Nanobody changes at the surface of a Christensenella acetyltransferase

The target is ribosomal protein S18-alanine N-acetyltransferase from Christensenella: MRALSDVVIRRAERGDLEDIHYCENSSFDLPWSYAMLYDDIIENDNTVYLVVEKDGTIIGYGGMWIILDEAHITNVCILPAYRGRGYAYALMKELNRAAKEHGADAMSLEVRVSNKAALRLYKKCGFSIHGIRKRYYSNNGEDAYVMWTERGPGLEAL

The starting binder is a nanobody (VHH): EVQLVESGGGLVQPGGSLRLSCAASGFTFRKFFMSWVRQAPGKGLEWIGRIWVGGTAEYNPSLESLVTISRDNSKNTLYLQMNSLRAEDTATYYCARVSRFGRPPSIDDLDYWGQGTTVTVSS

Predicted complex (target, then binder):
């Protein structure tokens, strides 16, 4: 068994919220506010949020909504300076494990059709394209792919 | 079975205020984001906003100054407060459940809809 030894992937805590907000603002054109993050991470008991911590610094986070035995990814992001080192993949593996622990038998997400790096990552994680949401992103009118894993116990693709 | 029943519609004078309610049943209300949508006569659906589990709301920017969405999880009830109403706010107002997470929010995220309540803004 091997893991990325230079990071810890753990449940997000209230003390992480400012760093999570920074990650959010650094990664998205339409970022959530601090209040939205507080609501979904602290107030919503149907979610799982994880942080990626390197040397005491939060360098990324990801989360998912667990509903009707499905896990819907809300966000997966790594700060730009830390991308390309396998951290997003490691985060996806931990989200998959958590989804299984919460009884989910499938995961889903939306991704910009132009985001080739994310598409490669998600395909490696066992997601495939199941549909398109036309003109989904309001900032530029871009379509989104709707991606799903295959249904099954343990989310076998990870 | 999932049911959403809107109420509180009716006739209101321009400049007036109205509070709509949506009674939810058949599902665990507190676990779901909820949304309001409206449809003016002869027009398409217009998304109003989405409220999160903990009460945070996000709005259609063109309506943000007009509306406030709130929820009472202990009563399984969703609310829409509308102020300073204009004739153009005449519409059928629908309560809907969010069954799919999306960012940004989309009408395609909504799986169950109420039958709607009609608001008429007229002198």
């Amino acid at each position: 068994m091997r893991a990325l030894s230079d990071v810890v992937i753990r449940r997000a805590e209230r003390g992480d919220l400012e760093d999570i907000h920074y990650c959010e603002n650094s990664s998205f054109d339409l970022p959530w506010s601090y209040a939205m993050l507080y609501d979904d991470i602290i107030e919503n008991d149907n979610t799982v949020y994880l942080v990626v911590e390197k040397d005491g610094t939060i360098i990324g986070y990801g989360g998912m909504w667990i509903i009707l035995d499905e896990a819907h990814i809300t966000n997966v992001c790594i700060l730009p300076a830390y991308r390309g080192r396998g951290y997003a993949y490691a985060l996806m593996k931990e989200l998959n494990r958590a989804a299984k622990e919460h009884g989910a038998d499938a995961m889903s997400l939306e991704v910009r059709v132009s985001n080739k790096a994310a598409l490669r990552l998600y395909k490696k994680c066992g997601f495939s394209i199941h549909g398109i949401r036309k003109r989904y992103y309001s900032n530029n009118g871009e379509d989104a792919y709707v991606m799903w894993t295959e249904r099954g116990p343990g989310l076998e693709a990870l | 079975e999932v049911q959403l029943v809107e109420s509180g519609g009716g006739l209101v004078q321009p400049g007036g205020s109205l509070r709509l309610s949506c009674a939810a049943s058949g599902f665990t209300f507190r676990k779901f984001f909820m949304s309001w949508v409206r449809q003016a006569p002869g027009k398409g659906l217009e998304w109003i906003g989405r409220i999160w589990v903990g009460g945070t709301a996000e709005y259609n920017p063109s309506l943000e100054s007009l509306v406030t969405i709130s929820r009472d999880n202990s009563k399984n009830t969703l609310y829409l407060q509308m102020n300073s109403l204009r004739a153009e706010d005449t519409a059928t107002y629908y309560c809907a459940r969010v069954s799919r997470f999306g960012r940004p929010p989309s009408i395609d995220d909504l799986d169950y809809w109420g039958q709607g309540t009609t608001v008429t803004v007229s002198s």

The site combines aromatic side chains with charged and polar ones. In the starting model, the binder's CDR1 lies against target Asn46, Trp65 and Ile67, while CDR2 meets target Trp32 and the helix carrying Met36, Asp39 and Asp40. CDR3 extends over the target's strands to Glu24 and the loops bearing Phe28 and Tyr136. Numbering runs sequentially along each chain, without an antibody scheme.

All structures and outcomes here are computed predictions, not measurements. Each trial alters the best design so far, the incumbent, and is judged against it.

Trial 1. The binder with V98I should bind the target more avidly than the starting design, and it becomes the incumbent. Val98 in CDR3 rests against target Trp65, whereas the larger isoleucine only grazes it. Elsewhere, binder Phe32 gains contact with target Trp65 and binder Arg103 with target Thr74, while two backbone hydrogen bonds disappear. The benefit may come from this resettling, since the local contact does not explain it.

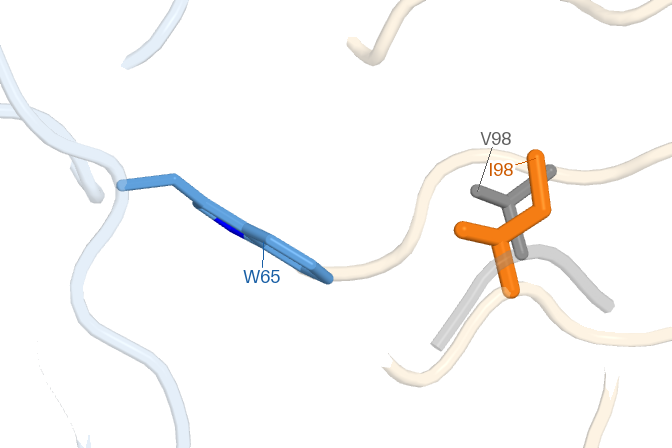
V98I beside target Trp65, with the old side chain in gray, the new one in orange and the target in blue. Dashes in these pictures mark polar contacts in a single prediction; only those that persist from model to model count as bonds in the text.

Trial 2. R100G gives a far weaker predicted hit than the incumbent. In the incumbent, CDR3 Arg100 lies against target His72, hydrogen-bonds to Ser108 and forms a salt bridge with Glu110, although it also approaches the positive Arg133. Glycine gives all this up for a glancing contact with target Trp65, and the packing gained in the first trial goes too. The arginine's interactions apparently outweigh any repulsion.

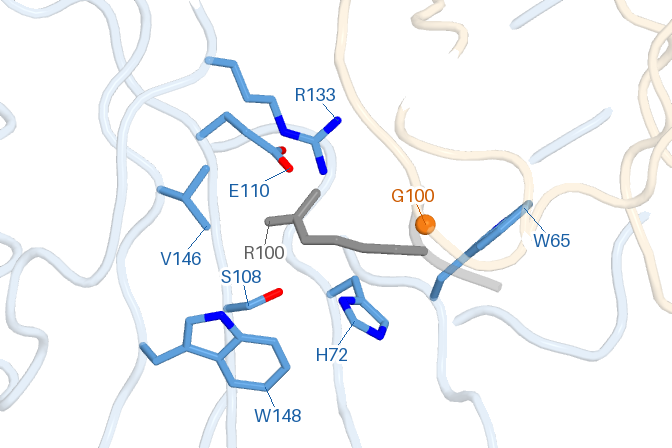
R100G among target Trp65, His72, Ser108, Glu110 and Arg133.

Trial 3. The binder bearing R100V is predicted to stick worse than the incumbent. Valine only brushes target Trp65, His72, Glu110 and Arg133, and can make neither the salt bridge nor the side-chain hydrogen bond. The penalty is smaller than with glycine, perhaps because a branched side chain restrains the loop and preserves the packing elsewhere.

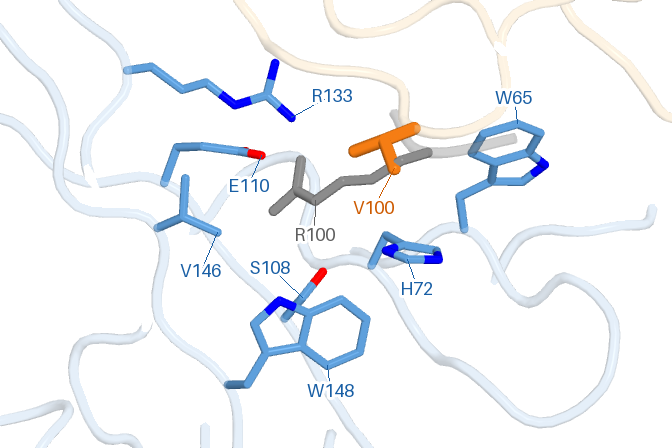
R100V with target His72, Ser108, Glu110 and Arg133.

Trial 4. With R103M, the binder should bind far less avidly than the incumbent. Arg103 in CDR3 pairs with target Glu24, hydrogen-bonds to Asn75 and the Leu30 backbone, and lies against Phe28, Trp32 and Thr74. Methionine is long and flexible but lacks the charge and hydrogen-bond donors. The variant cannot be placed reliably on the target, which suggests that this polar network anchors the loop.

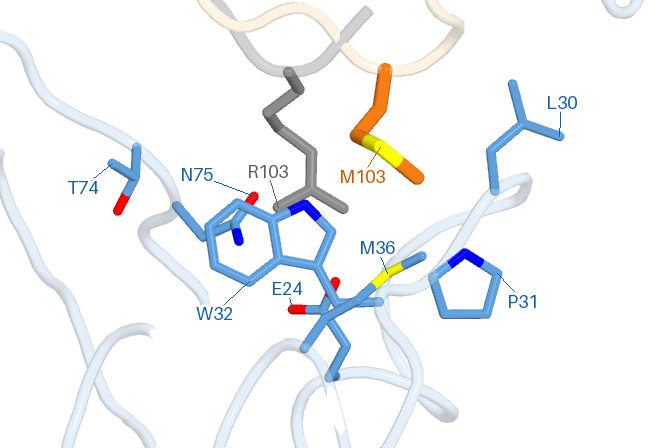
R103M near target Glu24, Leu30, Trp32, Thr74 and Asn75.

Trial 5. F101Y makes a weaker hit than the incumbent in the prediction. Phe101 in CDR3 nestles among target Trp32, Trp65 and Thr74. Tyrosine keeps Trp65 but trades the other two for target Ile67 and His72, and binder Phe32 comes off Trp65. The added hydroxyl may be awkward in this largely nonpolar spot, pushing the ring into a less useful position.

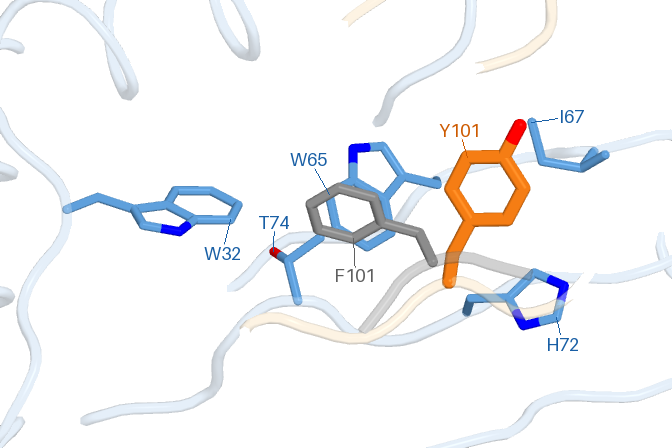
F101Y among target Trp32, Trp65, Ile67, His72 and Thr74.

Trial 6. The binder bearing F33W is expected to stick about as well as the incumbent, which stays. Phe33 in CDR1 contacts target Trp65, while the larger indole meets target Trp32 instead. Binder Ile98 now settles against Trp65, but binder Phe32 leaves it and binder Arg103 loses target Thr74. The extra bulk seems merely to redistribute the packing.

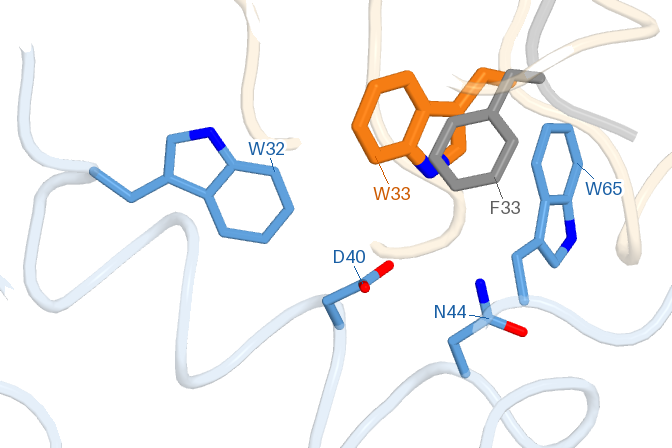
F33W with target Trp32, Asp40, Asn44 and Trp65.

Trial 7. The binder with V53P should bind less avidly than the incumbent. Val53 in CDR2 leans on target Asn44, which proline scarcely reaches. Proline also restricts the backbone and removes an amide hydrogen, so the cost could reflect loop strain as well as lost packing.

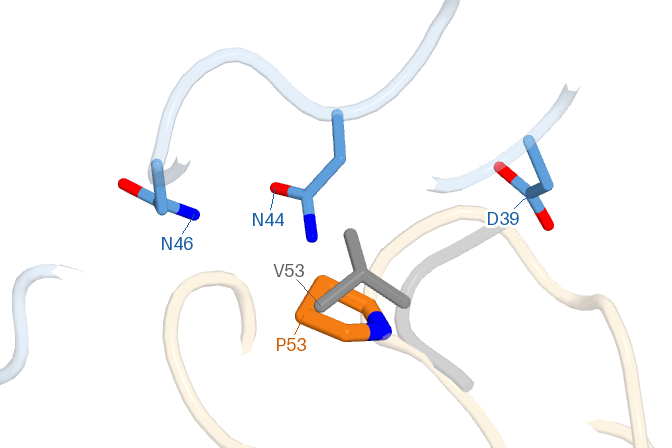
V53P near target Asp39, Asn44 and Asn46.

Trial 8. G55Y yields a weaker predicted hit than the incumbent. Either residue at this CDR2 position makes a backbone hydrogen bond to target Asp39, and the ring adds no contact. Elsewhere, binder Ile98 replaces Phe32 against target Trp65 and two backbone hydrogen bonds return, so the contacts do not explain the decline. The turn may prefer a conformation that glycine adopts more easily.

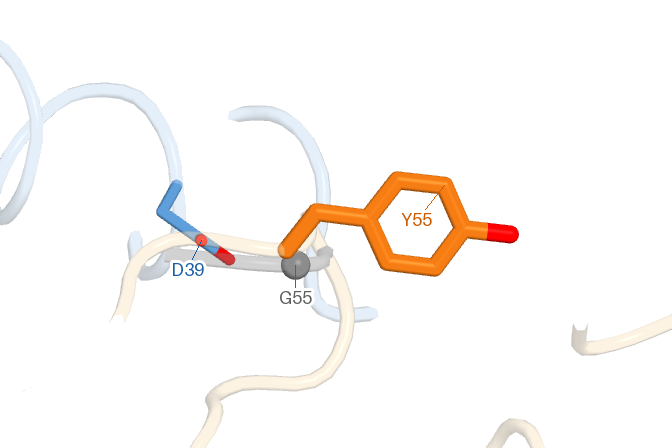
G55Y beside target Asp39.

Trial 9. The binder bearing R103Q is predicted to stick far worse than the incumbent. Glutamine can form hydrogen bonds, but it is shorter than arginine and has no charge to pair with target Glu24. As with methionine, no trustworthy arrangement of the complex emerges. Together, the two changes suggest that this pocket needs arginine's combination of reach, charge and donors.

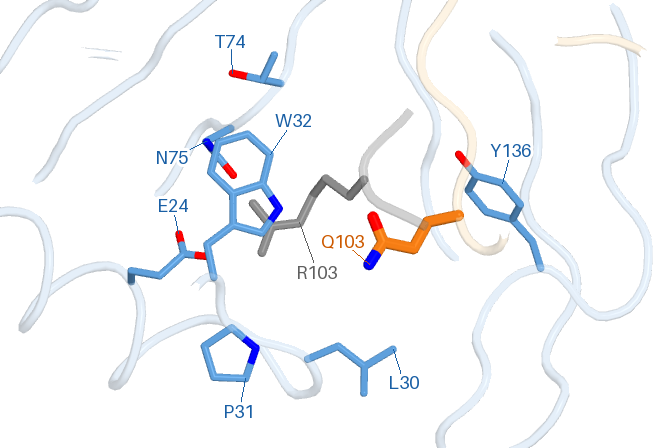
R103Q, with the variant laid onto the earlier design's pose, near target Glu24, Leu30, Trp32 and Asn75.

Trial 10. With F33N, the binder should bind about as avidly as the incumbent, and the change is not kept. Asparagine gives up the ring's contact with target Trp65 and just reaches Asp40 and Asn44. Binder Ile98 closes on Trp65 and binder Lys31 regains a backbone hydrogen bond to target Asn46, while binder Arg103 loses its packing against target Trp32. These shifts may roughly cancel.

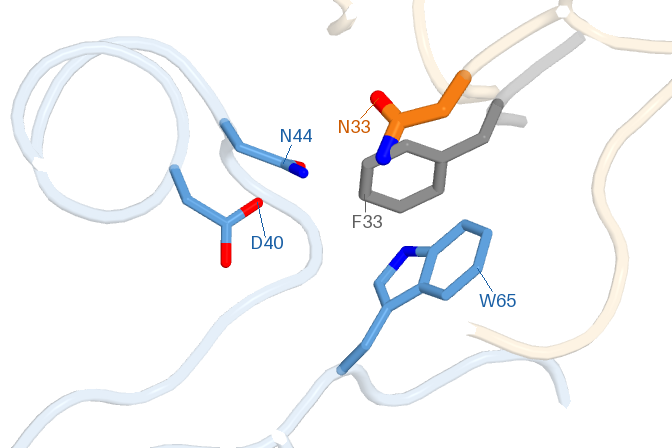
F33N beside target Asp40, Asn44 and Trp65.

Trial 11. P104E gives a stronger predicted hit than the incumbent and is carried forward with V98I. Like proline, glutamate at this CDR3 position lies against target Tyr136 and Tyr137 and makes a backbone hydrogen bond to Tyr136, but it adds a hydrogen bond to Ser138. Binder Arg103 also recovers its backbone bond to Tyr136, although binder Arg30 loses its salt bridge with target Asp45. Better hydrogen bonding along this target loop plausibly accounts for the gain.

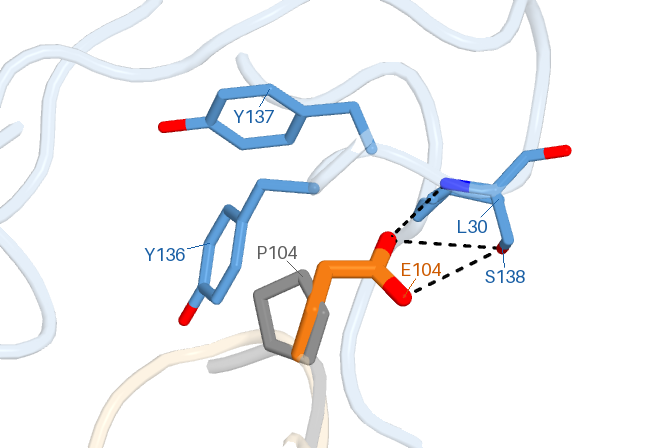
P104E with target Leu30, Tyr136, Tyr137 and Ser138.

Trial 12. The binder bearing F33Y is expected to stick better than the incumbent, and it takes over. Tyrosine keeps the ring against target Trp65, adds packing against Asp40, and hydrogen-bonds to both Asp40 and Asn44. Tryptophan offered a ring and asparagine a polar group, yet neither made these bonds or improved the prediction. The likely advantage is a hydroxyl held at the distance those partners require.

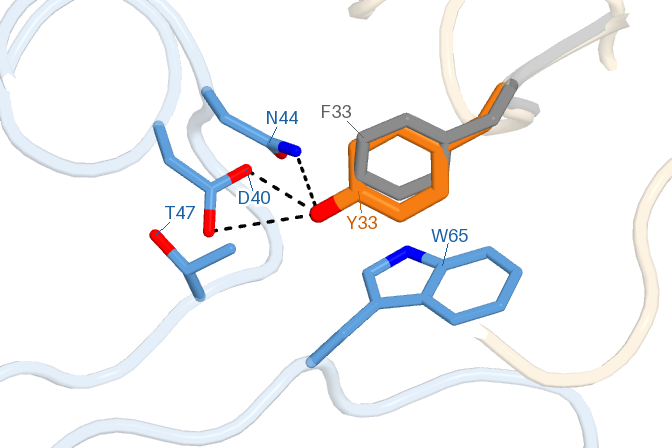
F33Y among target Asp40, Asn44, Thr47 and Trp65.

Trial 13. The binder with V53H should bind far less avidly than the incumbent, now F33Y/V98I/P104E. Histidine retains valine's contact with target Asn44 and adds a backbone hydrogen bond to Asp39, so locally little looks amiss. However, binder Lys31 loses its packing against target Asn46 and Ile67 and its backbone bond to Trp65, pairing with Asp45 instead. The bulkier residue may unseat neighbouring CDR1, though that is an uncertain explanation for so large a drop.

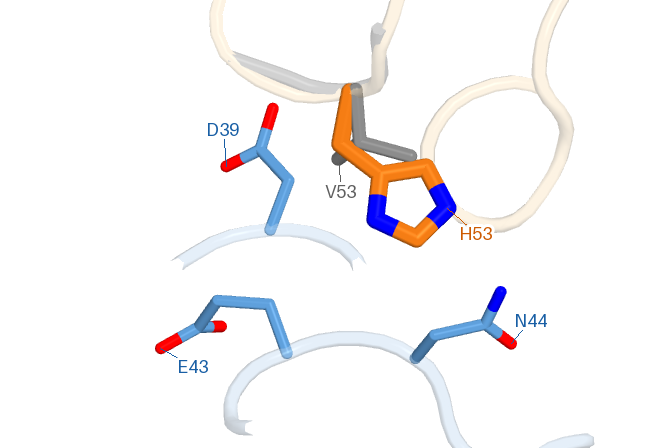
V53H, with the old binder laid onto the new pose, near target Asp39, Glu43 and Asn44.

Trial 14. K31E is computed to be a hit comparable to the incumbent, so lysine stays. Both residues at this CDR1 position rest against target Asn46 and Ile67 and make a backbone hydrogen bond to Trp65. Since reversing the charge matters so little, the position probably works through its backbone and the aliphatic part of its side chain.

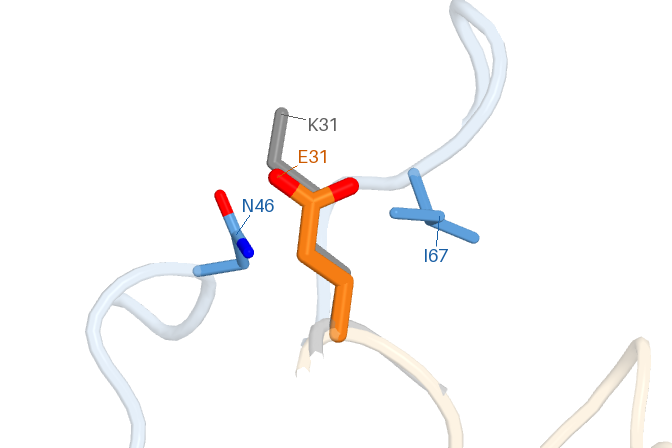
K31E beside target Asn46 and Ile67.

Trial 15. The binder bearing E104Y is predicted to stick about as well as the incumbent and does not replace it. Tyrosine preserves the packing against target Leu30, Tyr136 and Tyr137 and the backbone bond to Tyr136. The hydrogen bond to target Ser138 becomes a packing contact, and binder Asp108 meets target Arg133. Negative charge thus seems dispensable here, and reaching Ser138 in either way may be what counts.

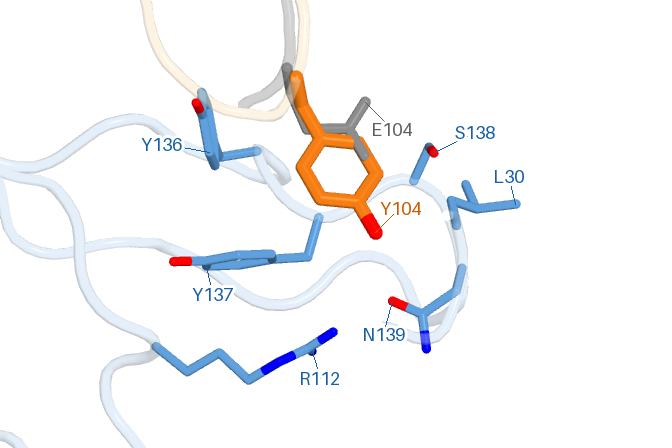
E104Y with target Leu30, Tyr136, Tyr137 and Ser138.

Trial 16. With F101L, the binder should bind about as avidly as the incumbent, which keeps its phenylalanine. That ring now touches target Trp32 and Trp65, while leucine holds only Trp32, and binder Asp108 again picks up target Arg133. Tyrosine, tried on an earlier incumbent, lost Trp32 and fared worse, so nonpolar contact with that residue may matter more than aromaticity.

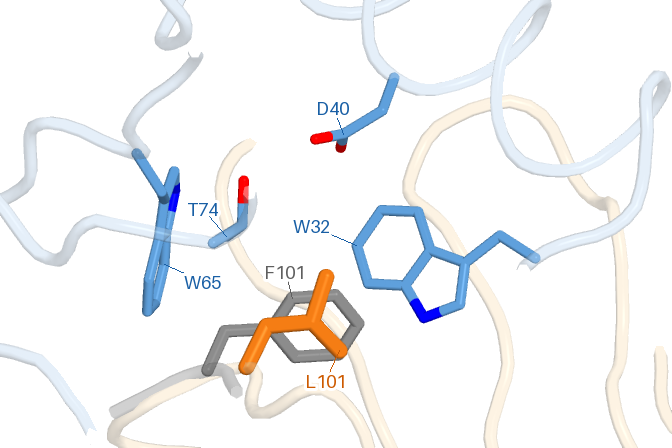
F101L among target Trp32, Asp40, Trp65 and Thr74.

Trial 17. W52F gives a predicted hit on a par with the incumbent and is not adopted. Phenylalanine at this CDR2 position covers the same target residues as tryptophan: Trp32, Met36, Asp39 and Asp40. Binder Phe101 gains target Thr74, while binder Glu58 loses target Met36. The smaller ring appears sufficient for this patch.

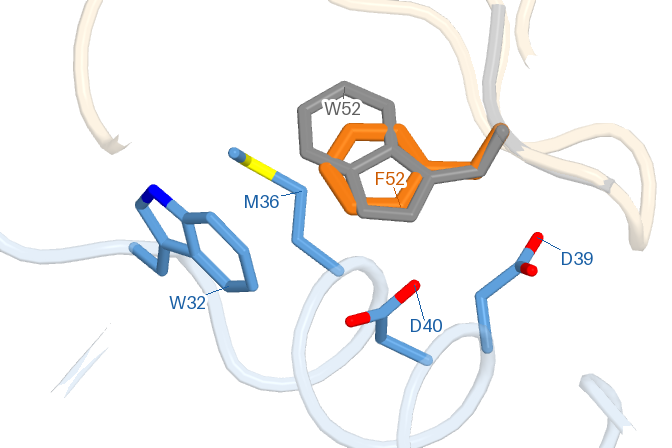
W52F against target Trp32, Met36, Asp39 and Asp40.

The best design overall is F33Y/V98I/P104E, which has a confidently modelled interface and is predicted to bind far better than the start: EVQLVESGGGLVQPGGSLRLSCAASGFTFRKFYMSWVRQAPGKGLEWIGRIWVGGTAEYNPSLESLVTISRDNSKNTLYLQMNSLRAEDTATYYCARISRFGREPSIDDLDYWGQGTTVTVSS

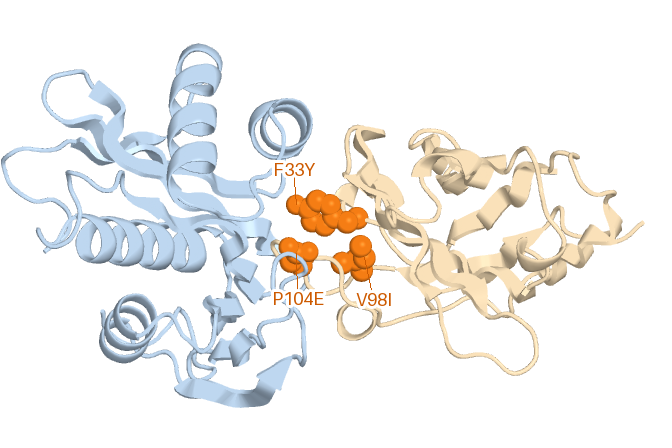
The whole final complex, with the target pale blue, the binder pale orange and the side chains that differ from the start as orange spheres.

Against this target, the predictions favor keeping both CDR3 arginines. Binder Arg103 reaches target Glu24, Asn75 and the Leu30 backbone, and binder Arg100 engages target His72 and Glu110. Around them, the binder does best with isoleucine rather than valine at 98, a nonpolar phenylalanine or leucine at 101 against target Trp32, and glutamate or tyrosine at 104 to follow the target loop from Tyr136 to Ser138.

In CDR1, the predictions favor Tyr33, which combines packing against target Trp65 with hydrogen bonds to Asp40 and Asn44, while binder position 31 accepts either lysine or glutamate. In CDR2, they favor tryptophan or phenylalanine at 52, a compact valine at 53 and glycine at 55, within the stretch of backbone that hydrogen-bonds to target Asp39.

The changes to avoid are neutral replacements for either arginine, proline or histidine at 53, and tyrosine at 55 or 101. Adding a hydroxyl to phenylalanine improves predicted binding at 33 and weakens it at 101, which suggests that a new polar group pays off here when the target offers it a partner.